The surface this antibody Fv covered on a Bacillaceae head-tail connector protein was a patch of helix and loop, where lysines and acidic side chains bordered greasy residues and a terminal tryptophan.

Target: MKDDLLTLCKRQLRFEIDESDQDEDLNFLIESTKEELIKSGVEDDESKMYKRLVVLMVQKAYEGEETPKNLDKSIQALILKLKSW

Starting design: VH: DVQLQESGPSLVKPSQTLSLTCSVTGDSISKQVWSWIRKFPGNRLEYMGYVNDNGSAEYNPSLKSRISITRDTSKNQYYLDLNSVTTEDTATYYCANPSRGYWGQGTLVTVSA VL: DIVLTQSPATLSVTPGNSVSLSCRASQSDDDFLHWYQQKSHESPRLLIKYVDTLVSGIPSRFRGRGRGTRFRLSINSVETEDFGMYFCQQPYENTATFGGGTKLEIK

Here is the predicted structure of the unmutated complex.
């Protein structure tokens, strides 16, 4: 069974899967990330690569200034690879 | 409903520049990546390049010295210029946004003396 | 250079039988591998993206699989509308490259 975005984000941020304290905040970040991606020309196609991109962007938004600098470059490279076939 | 349509000459002489236009309806070109792809006789496909949502372009290295892809967002069009053509450039040319599944119908361009 | 080698070049099949088409990449690119169909006098049609994600509207008899540098497109119970060319595609140098294609034809 393919995992949903909330589960993937919890795994990326190292939360326990059955812990729900952060669910509302993470779901808000997931939805705002999807809206940002639509504006950038990337639609939700349910693919693993789209999910990977959303997870990285949610991580960036959640961690703020603690985010590694190479994460921004990874996000921009992935956006380009999803659009430029 | 998004539609792409190629237009331009069907016959070009060797050493001239092949110039094609892609007209896009049903969506704005300003936020997407738009590609040119060609199919040679014998059914081989070649990705030629694209213009990005900021107007910059990226090109297949094999074509880099003689290709230009540009756009005009006010006309909702983007363009292919291929310089110094030879008979080996005879192909069906497609404009496309492959990641979103949009393709033009294709236009055959023959390069012949 | 990334080279995508498709085999066989031509595959003859009786409708109702199943087939598997091969695409081999010279370099791995983390599952950025897509499959297209092109019938005579038509534009390419995207079937599968990212190795195994079936595009909306494509029949479930099409399936993709693979990992690393070796990928396959399967068609279960081939139908007469399935005959034509099949291409794989992978990113290359900020653009993309296509395989040489497999022609699927009636036996």
């Amino acid at each position: 069974m393919k995992d949903d975005l909330l589960t993937l984000c919890k795994r990326q941020l190292r939360f326990e899967i059955d812990e729900s304290d952060q669910d509302e905040d993470l779901n808000f970040l997931i939805e705002s990330t999807k809206e940002e991606l639509i504006k950038s020309g990337v639609e939700d196609d349910e693919s693993k690569m789209y999910k990977r991109l959303v997870v990285l962007m949610v991580q960036k938004a959640y961690e703020g200034e603690e985010t590694p600098k190479n994460l921004d470059k990874s996000i921009q490279a992935l956006i380009l690879k999803l659009k430029s076939w | 409903d998004v539609q792409l349509q190629e237009s331009g000459p069907s016959l070009v002489k060797p050493s001239q520049t092949l110039s094609l236009t892609c007209s896009v309806t049903g969506d704005s070109i300003s936020k997407q990546v738009w590609s040119w792809i060609r199919k040679f006789p014998g059914n081989r496909l070649e990705y030629m390049g694209y213009v990005n949502d900021n107007g910059s372009a990226e090109y297949n290295p094999s074509l880099k010295s003689r290709i230009s892809i540009t756009r005009d967002t006010s006309k909702n069009q983007y363009y292919l210029d291929l310089n110094s053509v030879t008979t080996e450039d005879t192909a069906t040319y497609y404009c496309a946004n492959p990641s979103r599944g949009y393709w033009g119908q294709g236009t055959l361009v023959t390069v012949s003396a | 250079d990334i080279v995508l080698t498709q085999s066989p070049a031509t595959l003859s099949v009786t409708p109702g039988n199943s087939v598997s088409l091969s695409c081999r990449a010279s370099q791995s690119d983390d599952d950025f591998l897509h499959w297209y169909q092109q019938k005579s006098h038509e534009s390419p049609r995207l079937l599968i993206k990212y190795v195994d994600t079936l595009v909306s509207g494509i029949p479930s008899r099409f399936r993709g699989r693979g990992r690393g540098t070796r990928f396959r497109l399967s068609i279960n119970s081939v139908e007469t509308e399935d005959f034509g060319m099949y291409f794989c595609q992978q990113p290359y140098e900020n653009t993309a490259t296509f395989g040489g294609g497999t022609k699927l034809e009636i036996k």

Heavy- and light-chain residues carry the prefixes H: and L: and are numbered sequentially along each chain, not by an antibody scheme; unprefixed residues are the target's. Every structure and binding outcome here was computed, not measured.

The first mutant combined H:K31Y and L:H34W. H:Lys31 grazed Lys39, Ser40, Gly41 and Lys83, while L:His34 lay against Trp85. With both changes made, predicted binding was far poorer. No reliable pose emerged, perhaps because a second tryptophan crowded the space for Trp85.

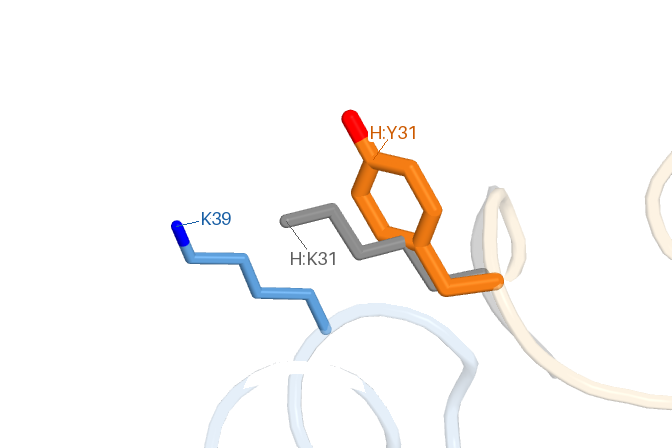
H:K31Y near Lys39, overlaid on the earlier pose, with the old side chain gray, the new orange and the target blue. Only one of the repeated predictions is pictured each time, with dashes for its possible hydrogen bonds; the text goes by what most predictions agree on, which may be fewer bonds.

Next came L:D29N and L:T53L, where the aspartate formed a salt bridge with Lys81 and the threonine touched Ser47. Think of this pair as neutral for predicted binding. L:Asn29 hydrogen-bonded to Lys81 and L:Leu53 still met Ser47, suggesting that a charge at L:29 was dispensable. The starting design stayed the running best.

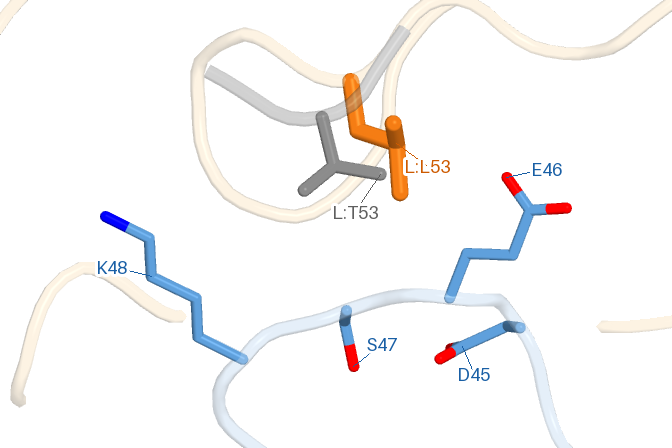
L:T53L beside Asp45, Glu46, Ser47 and Lys48.

H:V33L lengthened a side chain resting on Lys83, and L:N94S shortened one that brushed Ser84. Computed binding was weaker. The complex could not be placed with confidence, leaving the cause unclear.

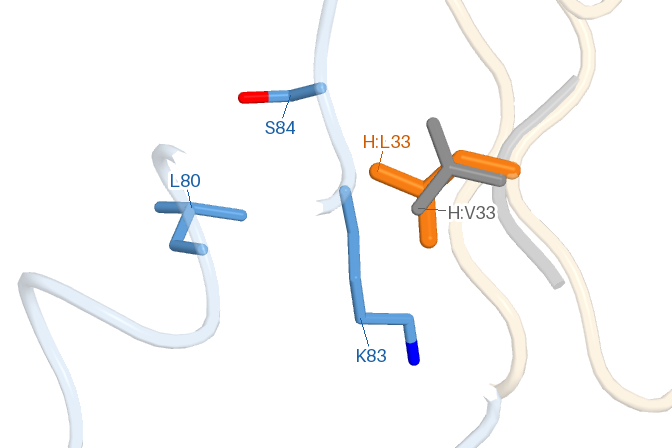
H:V33L with Leu80, Lys83 and Ser84.

H:K31A trimmed the loosely engaged lysine, while H:S35F replaced a serine at the edge of Trp85. Modelled binding suffered badly. The pose was uncertain, but a phenyl ring may have taken room that Trp85 needed.

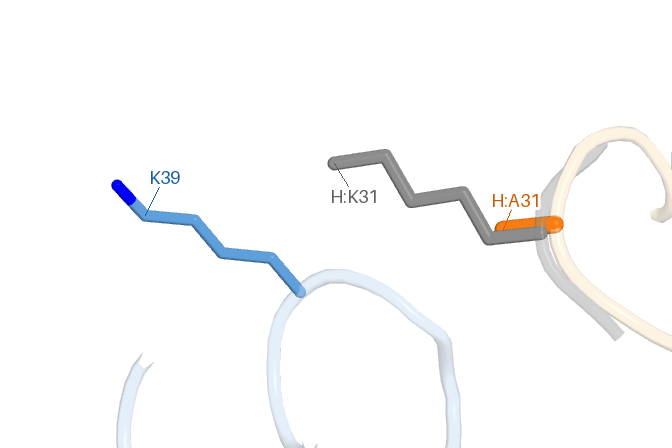
H:K31A near Lys39.

H:P98F and L:Y50R changed two neighbors of Trp85, with the tyrosine also covering Ser47, Met49 and Leu82. This was probably a much worse binder. No dependable structure resulted; either added bulk or the loss of a broad aromatic face could have been responsible.

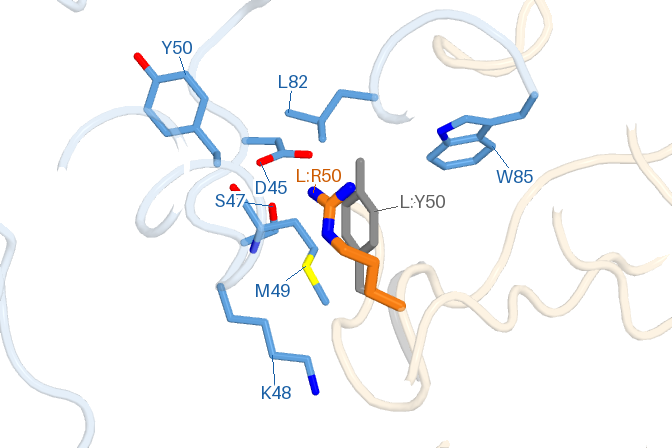
L:Y50R overlaid on the earlier pose, near Ser47, Met49, Leu82 and Trp85.

L:D31E extended an acid paired with Lys48, and L:F32Y added a hydroxyl to a ring nestled among Met49, Leu78, Lys81 and Leu82. Against the running best, the predicted outcome was a loss. The binding geometry was unresolved, though a hydroxyl could sit poorly in such greasy surroundings.

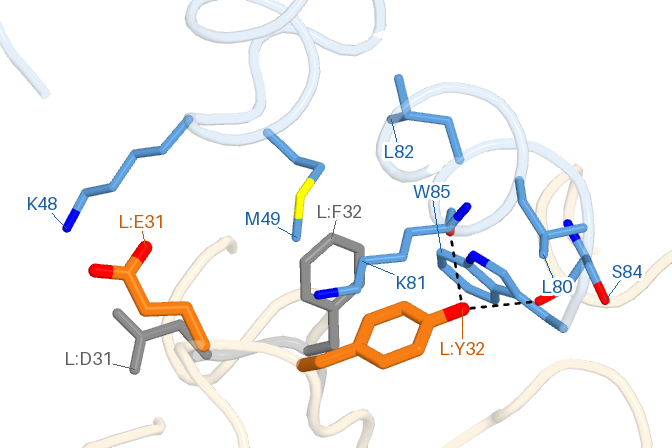
L:F32Y and L:D31E with Lys48, Met49, Lys81 and Leu82.

L:F32V shrank that same ring, and L:D52S removed another salt-bridge partner of Lys48. With these made, binding was expected to be far poorer. There was no trustworthy pose, but the pair plausibly gave up both hydrophobic contact and charge attraction.

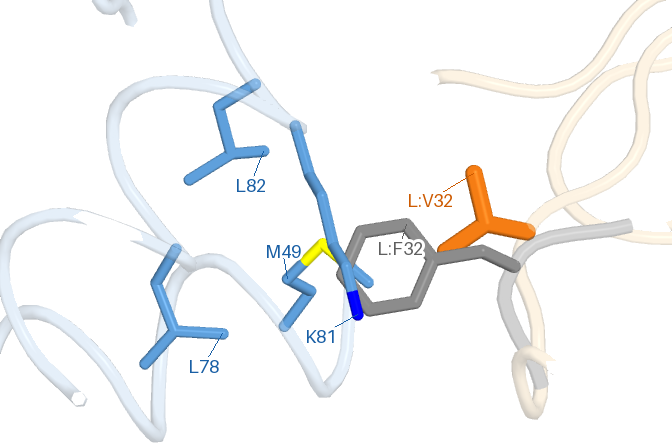
L:F32V among Met49, Leu78, Lys81 and Leu82.

H:S99A and L:P91R replaced a serine against Trp85 and a proline against Lys81. Think of these as a predicted upgrade, and the new running best. H:Ala99 touched both Lys83 and Trp85, while L:Arg91 hydrogen-bonded to Ser84. H:Lys31 gained a backbone hydrogen bond to Lys83, and H:Gln32 one to Gly41's backbone. These additions may have outweighed the salt bridges lost from H:Arg100 to Glu43 and from L:Asp31 to Lys48.

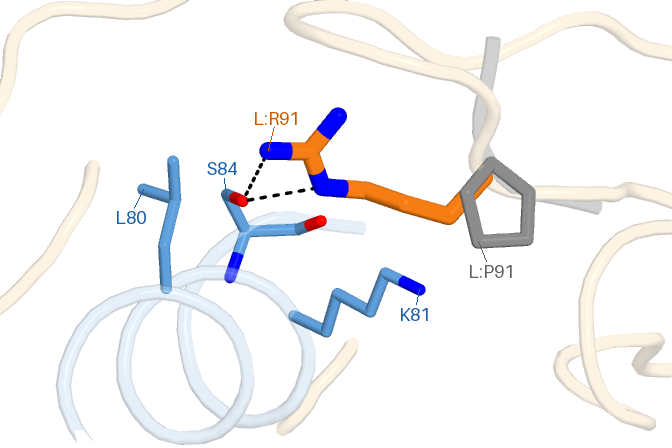
L:P91R with Leu80, Lys81 and Ser84.

On that background, H:A57T and L:T53E changed two residues that had no steady hold on the target. Computed binding was tighter, and both were kept. H:Thr57 still made no steady contact, but L:Glu53 lay along Ser47 and Lys48 and hydrogen-bonded to the lysine's backbone. That makes the glutamate the likelier contributor, though it was never tested alone. The Glu43 salt bridge also returned.

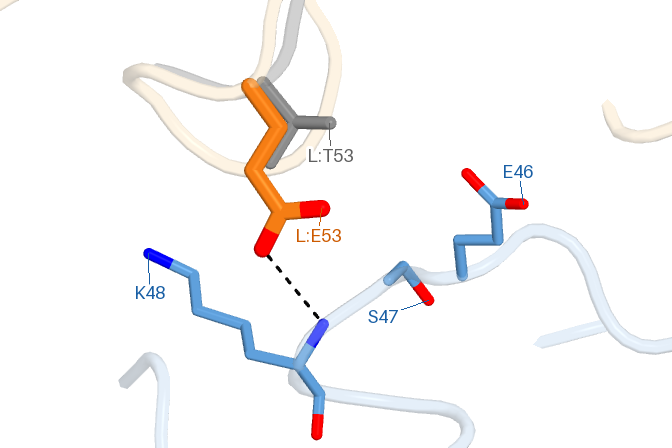
L:T53E beside Glu46, Ser47 and Lys48.

H:K31R and L:R91A followed. The lysine's backbone bonded to Lys83, while the arginine touched Lys81 and bonded to Ser84. Predicted binding improved, making this the running best. H:Arg31 kept the backbone bond and reached Lys39, and L:Ala91 met Trp85. Nearby, L:Tyr92 settled against Lys81, and L:Asp30 and L:Asp31 formed salt bridges with Arg52 and Lys48. Removing a long, positive side chain may have let the light chain sit better on this basic surface.

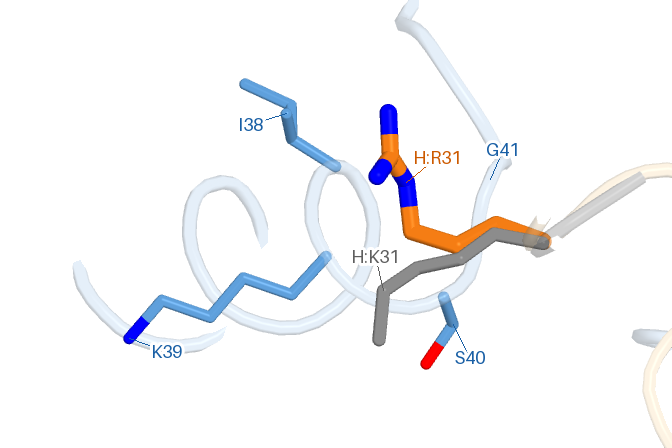
H:K31R beside Ile38, Lys39, Ser40 and Gly41.

H:N52R replaced an asparagine skimming Leu80 and Lys83, and L:A91V enlarged the alanine beside Trp85. This was probably a worse binder. H:Arg52 reached Leu80 and L:Val91 touched Lys81 and Trp85, but H:Tyr50 lost Leu80, L:Tyr92 lost Lys81, and the salt bridge to the target's Arg52 disappeared. The newcomers seem to have displaced useful neighbors.

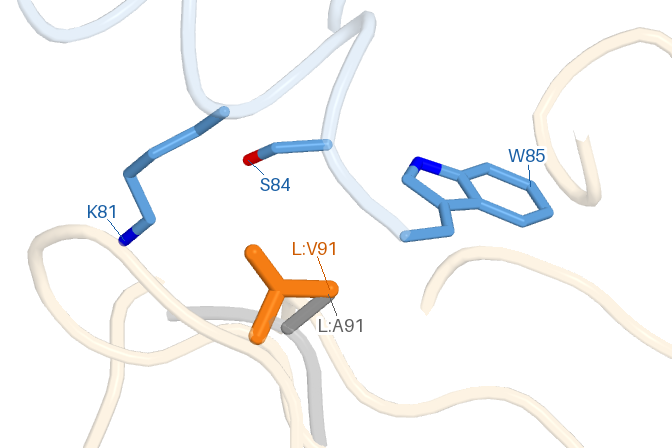
L:A91V with Lys81, Ser84 and Trp85.

L:K49E reversed a framework charge that paired with Asp45 and flanked Trp85, while L:Y92R replaced the ring on Lys81. Compared with the running best, the modelled outcome was a heavy loss. No credible pose was found. Both changes put like charges near each other, so repulsion is a reasonable guess.

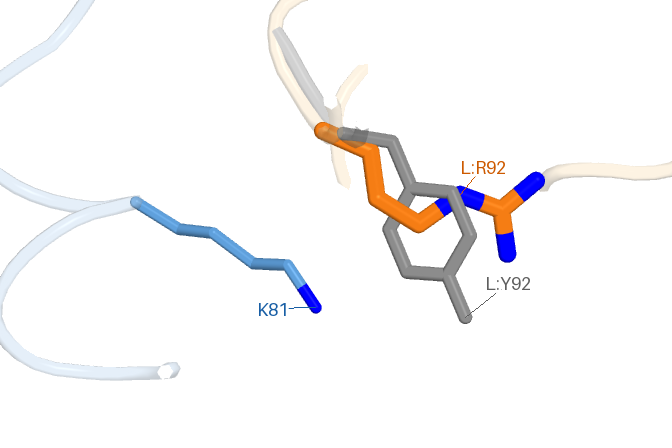
L:Y92R near Lys81, overlaid on the earlier pose.

H:R31Q changed the arginine touching Lys39 and Lys83. Its partner, L:Y50I, replaced the tyrosine spanning Ser47, Met49 and Trp85, whose backbone bonded to Lys48. With these changes, binding was likely to be far poorer. The structure was uncertain, but isoleucine, like arginine earlier, may have been unable to stand in for the aromatic ring.

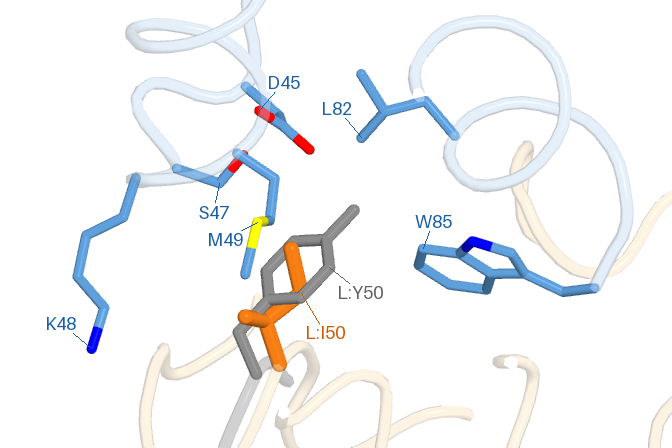
L:Y50I with Ser47, Lys48, Met49 and Trp85.

H:Y50H and L:Y92S swapped out the tyrosine on Leu80 and Ser84 and the one on Lys81. Think of this as a steep downgrade in predicted binding. The histidine only skimmed Ser84, and the serine hardly reached Lys81. Despite some new light-chain contacts, heavy-chain hydrogen bonds to Gly41, Lys83 and Trp85 vanished, suggesting that the rings had helped seat the wider interface.

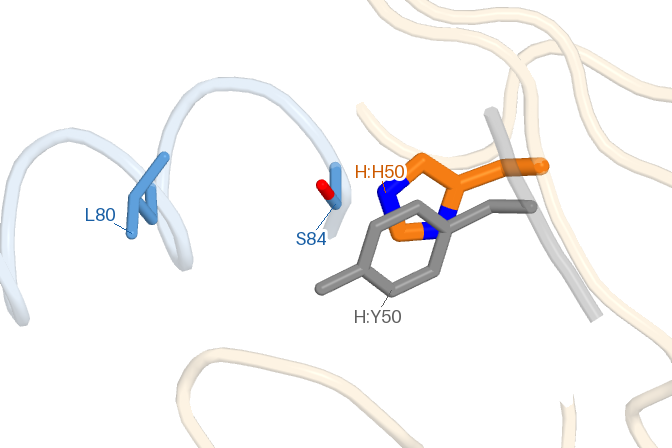
H:Y50H with Leu80 and Ser84.

H:S35Y enlarged the serine bordering Trp85, and L:Y92I replaced the tyrosine on Lys81. Computed binding was much weaker, with no convincing pose. As with phenylalanine, a ring at H:35 may simply not have fitted.

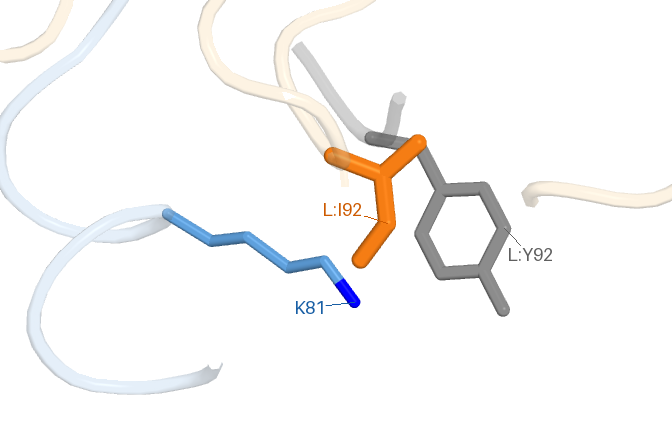
L:Y92I near Lys81, overlaid on the earlier pose.

L:F32I and L:Y50R removed the rings on either side of Met49, which also touched Leu78 and Lys81, and Ser47 and Trp85, respectively. Predicted binding suffered severely. The model gave no firm placement, consistent with this patch preferring aromatic faces.

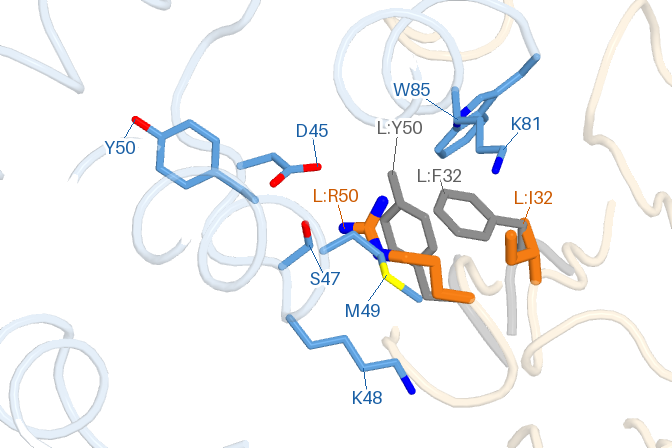
L:Y50R and L:F32I overlaid on the earlier pose, near Met49, Lys81 and Trp85.

H:Y50R and L:Y92G again replaced the tyrosines covering Leu80, Ser84 and Lys81. This was probably a worse binder. H:Arg50 kept Ser84 but not Leu80, L:Gly92 merely brushed Ser84, and the Arg52 salt bridge was lost. Leaving Leu80 and Lys81 less covered is a plausible cause.

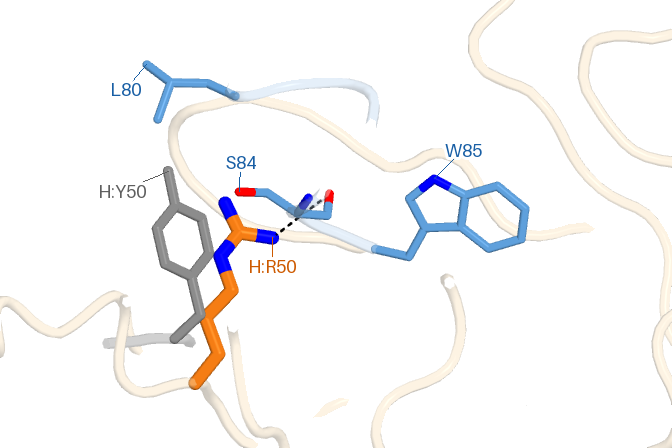
H:Y50R with Leu80, Ser84 and Trp85.

The best design overall carried H:K31R, H:A57T, H:S99A, L:T53E and L:P91A. It had a confidently modelled interface and was predicted to bind far better than the start.

Final design: VH: DVQLQESGPSLVKPSQTLSLTCSVTGDSISRQVWSWIRKFPGNRLEYMGYVNDNGSTEYNPSLKSRISITRDTSKNQYYLDLNSVTTEDTATYYCANPARGYWGQGTLVTVSA VL: DIVLTQSPATLSVTPGNSVSLSCRASQSDDDFLHWYQQKSHESPRLLIKYVDELVSGIPSRFRGRGRGTRFRLSINSVETEDFGMYFCQQAYENTATFGGGTKLEIK

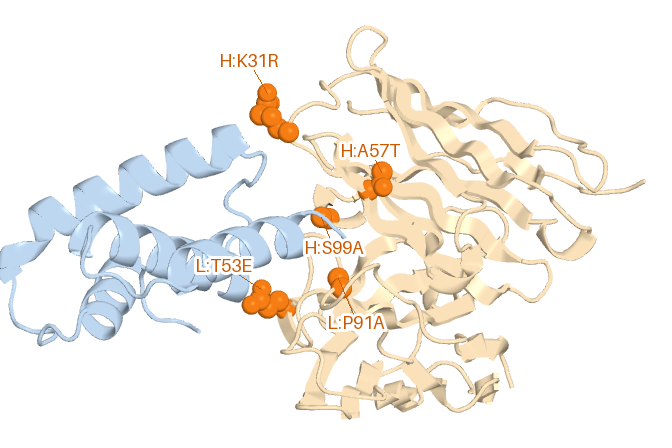
The final complex, with the target pale blue, the binder pale orange and side chains that differ from the start as orange spheres.

The predictions favored a snug pocket for Trp85, lined by H:Tyr47, H:Pro98, L:His34, L:Leu46 and L:Gln89, with small alanines at H:99 and L:91. They favored phenylalanine at L:32 and tyrosine at L:50 around Met49, plus tyrosines at H:50 on Leu80 and L:92 on Lys81. At the rim, they favored acids at L:30 for Arg52 and at L:31, L:52 and L:53 for Lys48, and bases at L:49 for Asp45, H:100 for Glu43 and H:31 beside Lys39.

Changes always came in pairs, so each single-position preference is an inference. With that caveat, the predictions argued against crowding Trp85 with larger rings at H:35, H:98 or L:34, replacing the four aromatic anchors, or turning a salt bridge into a pair of like charges.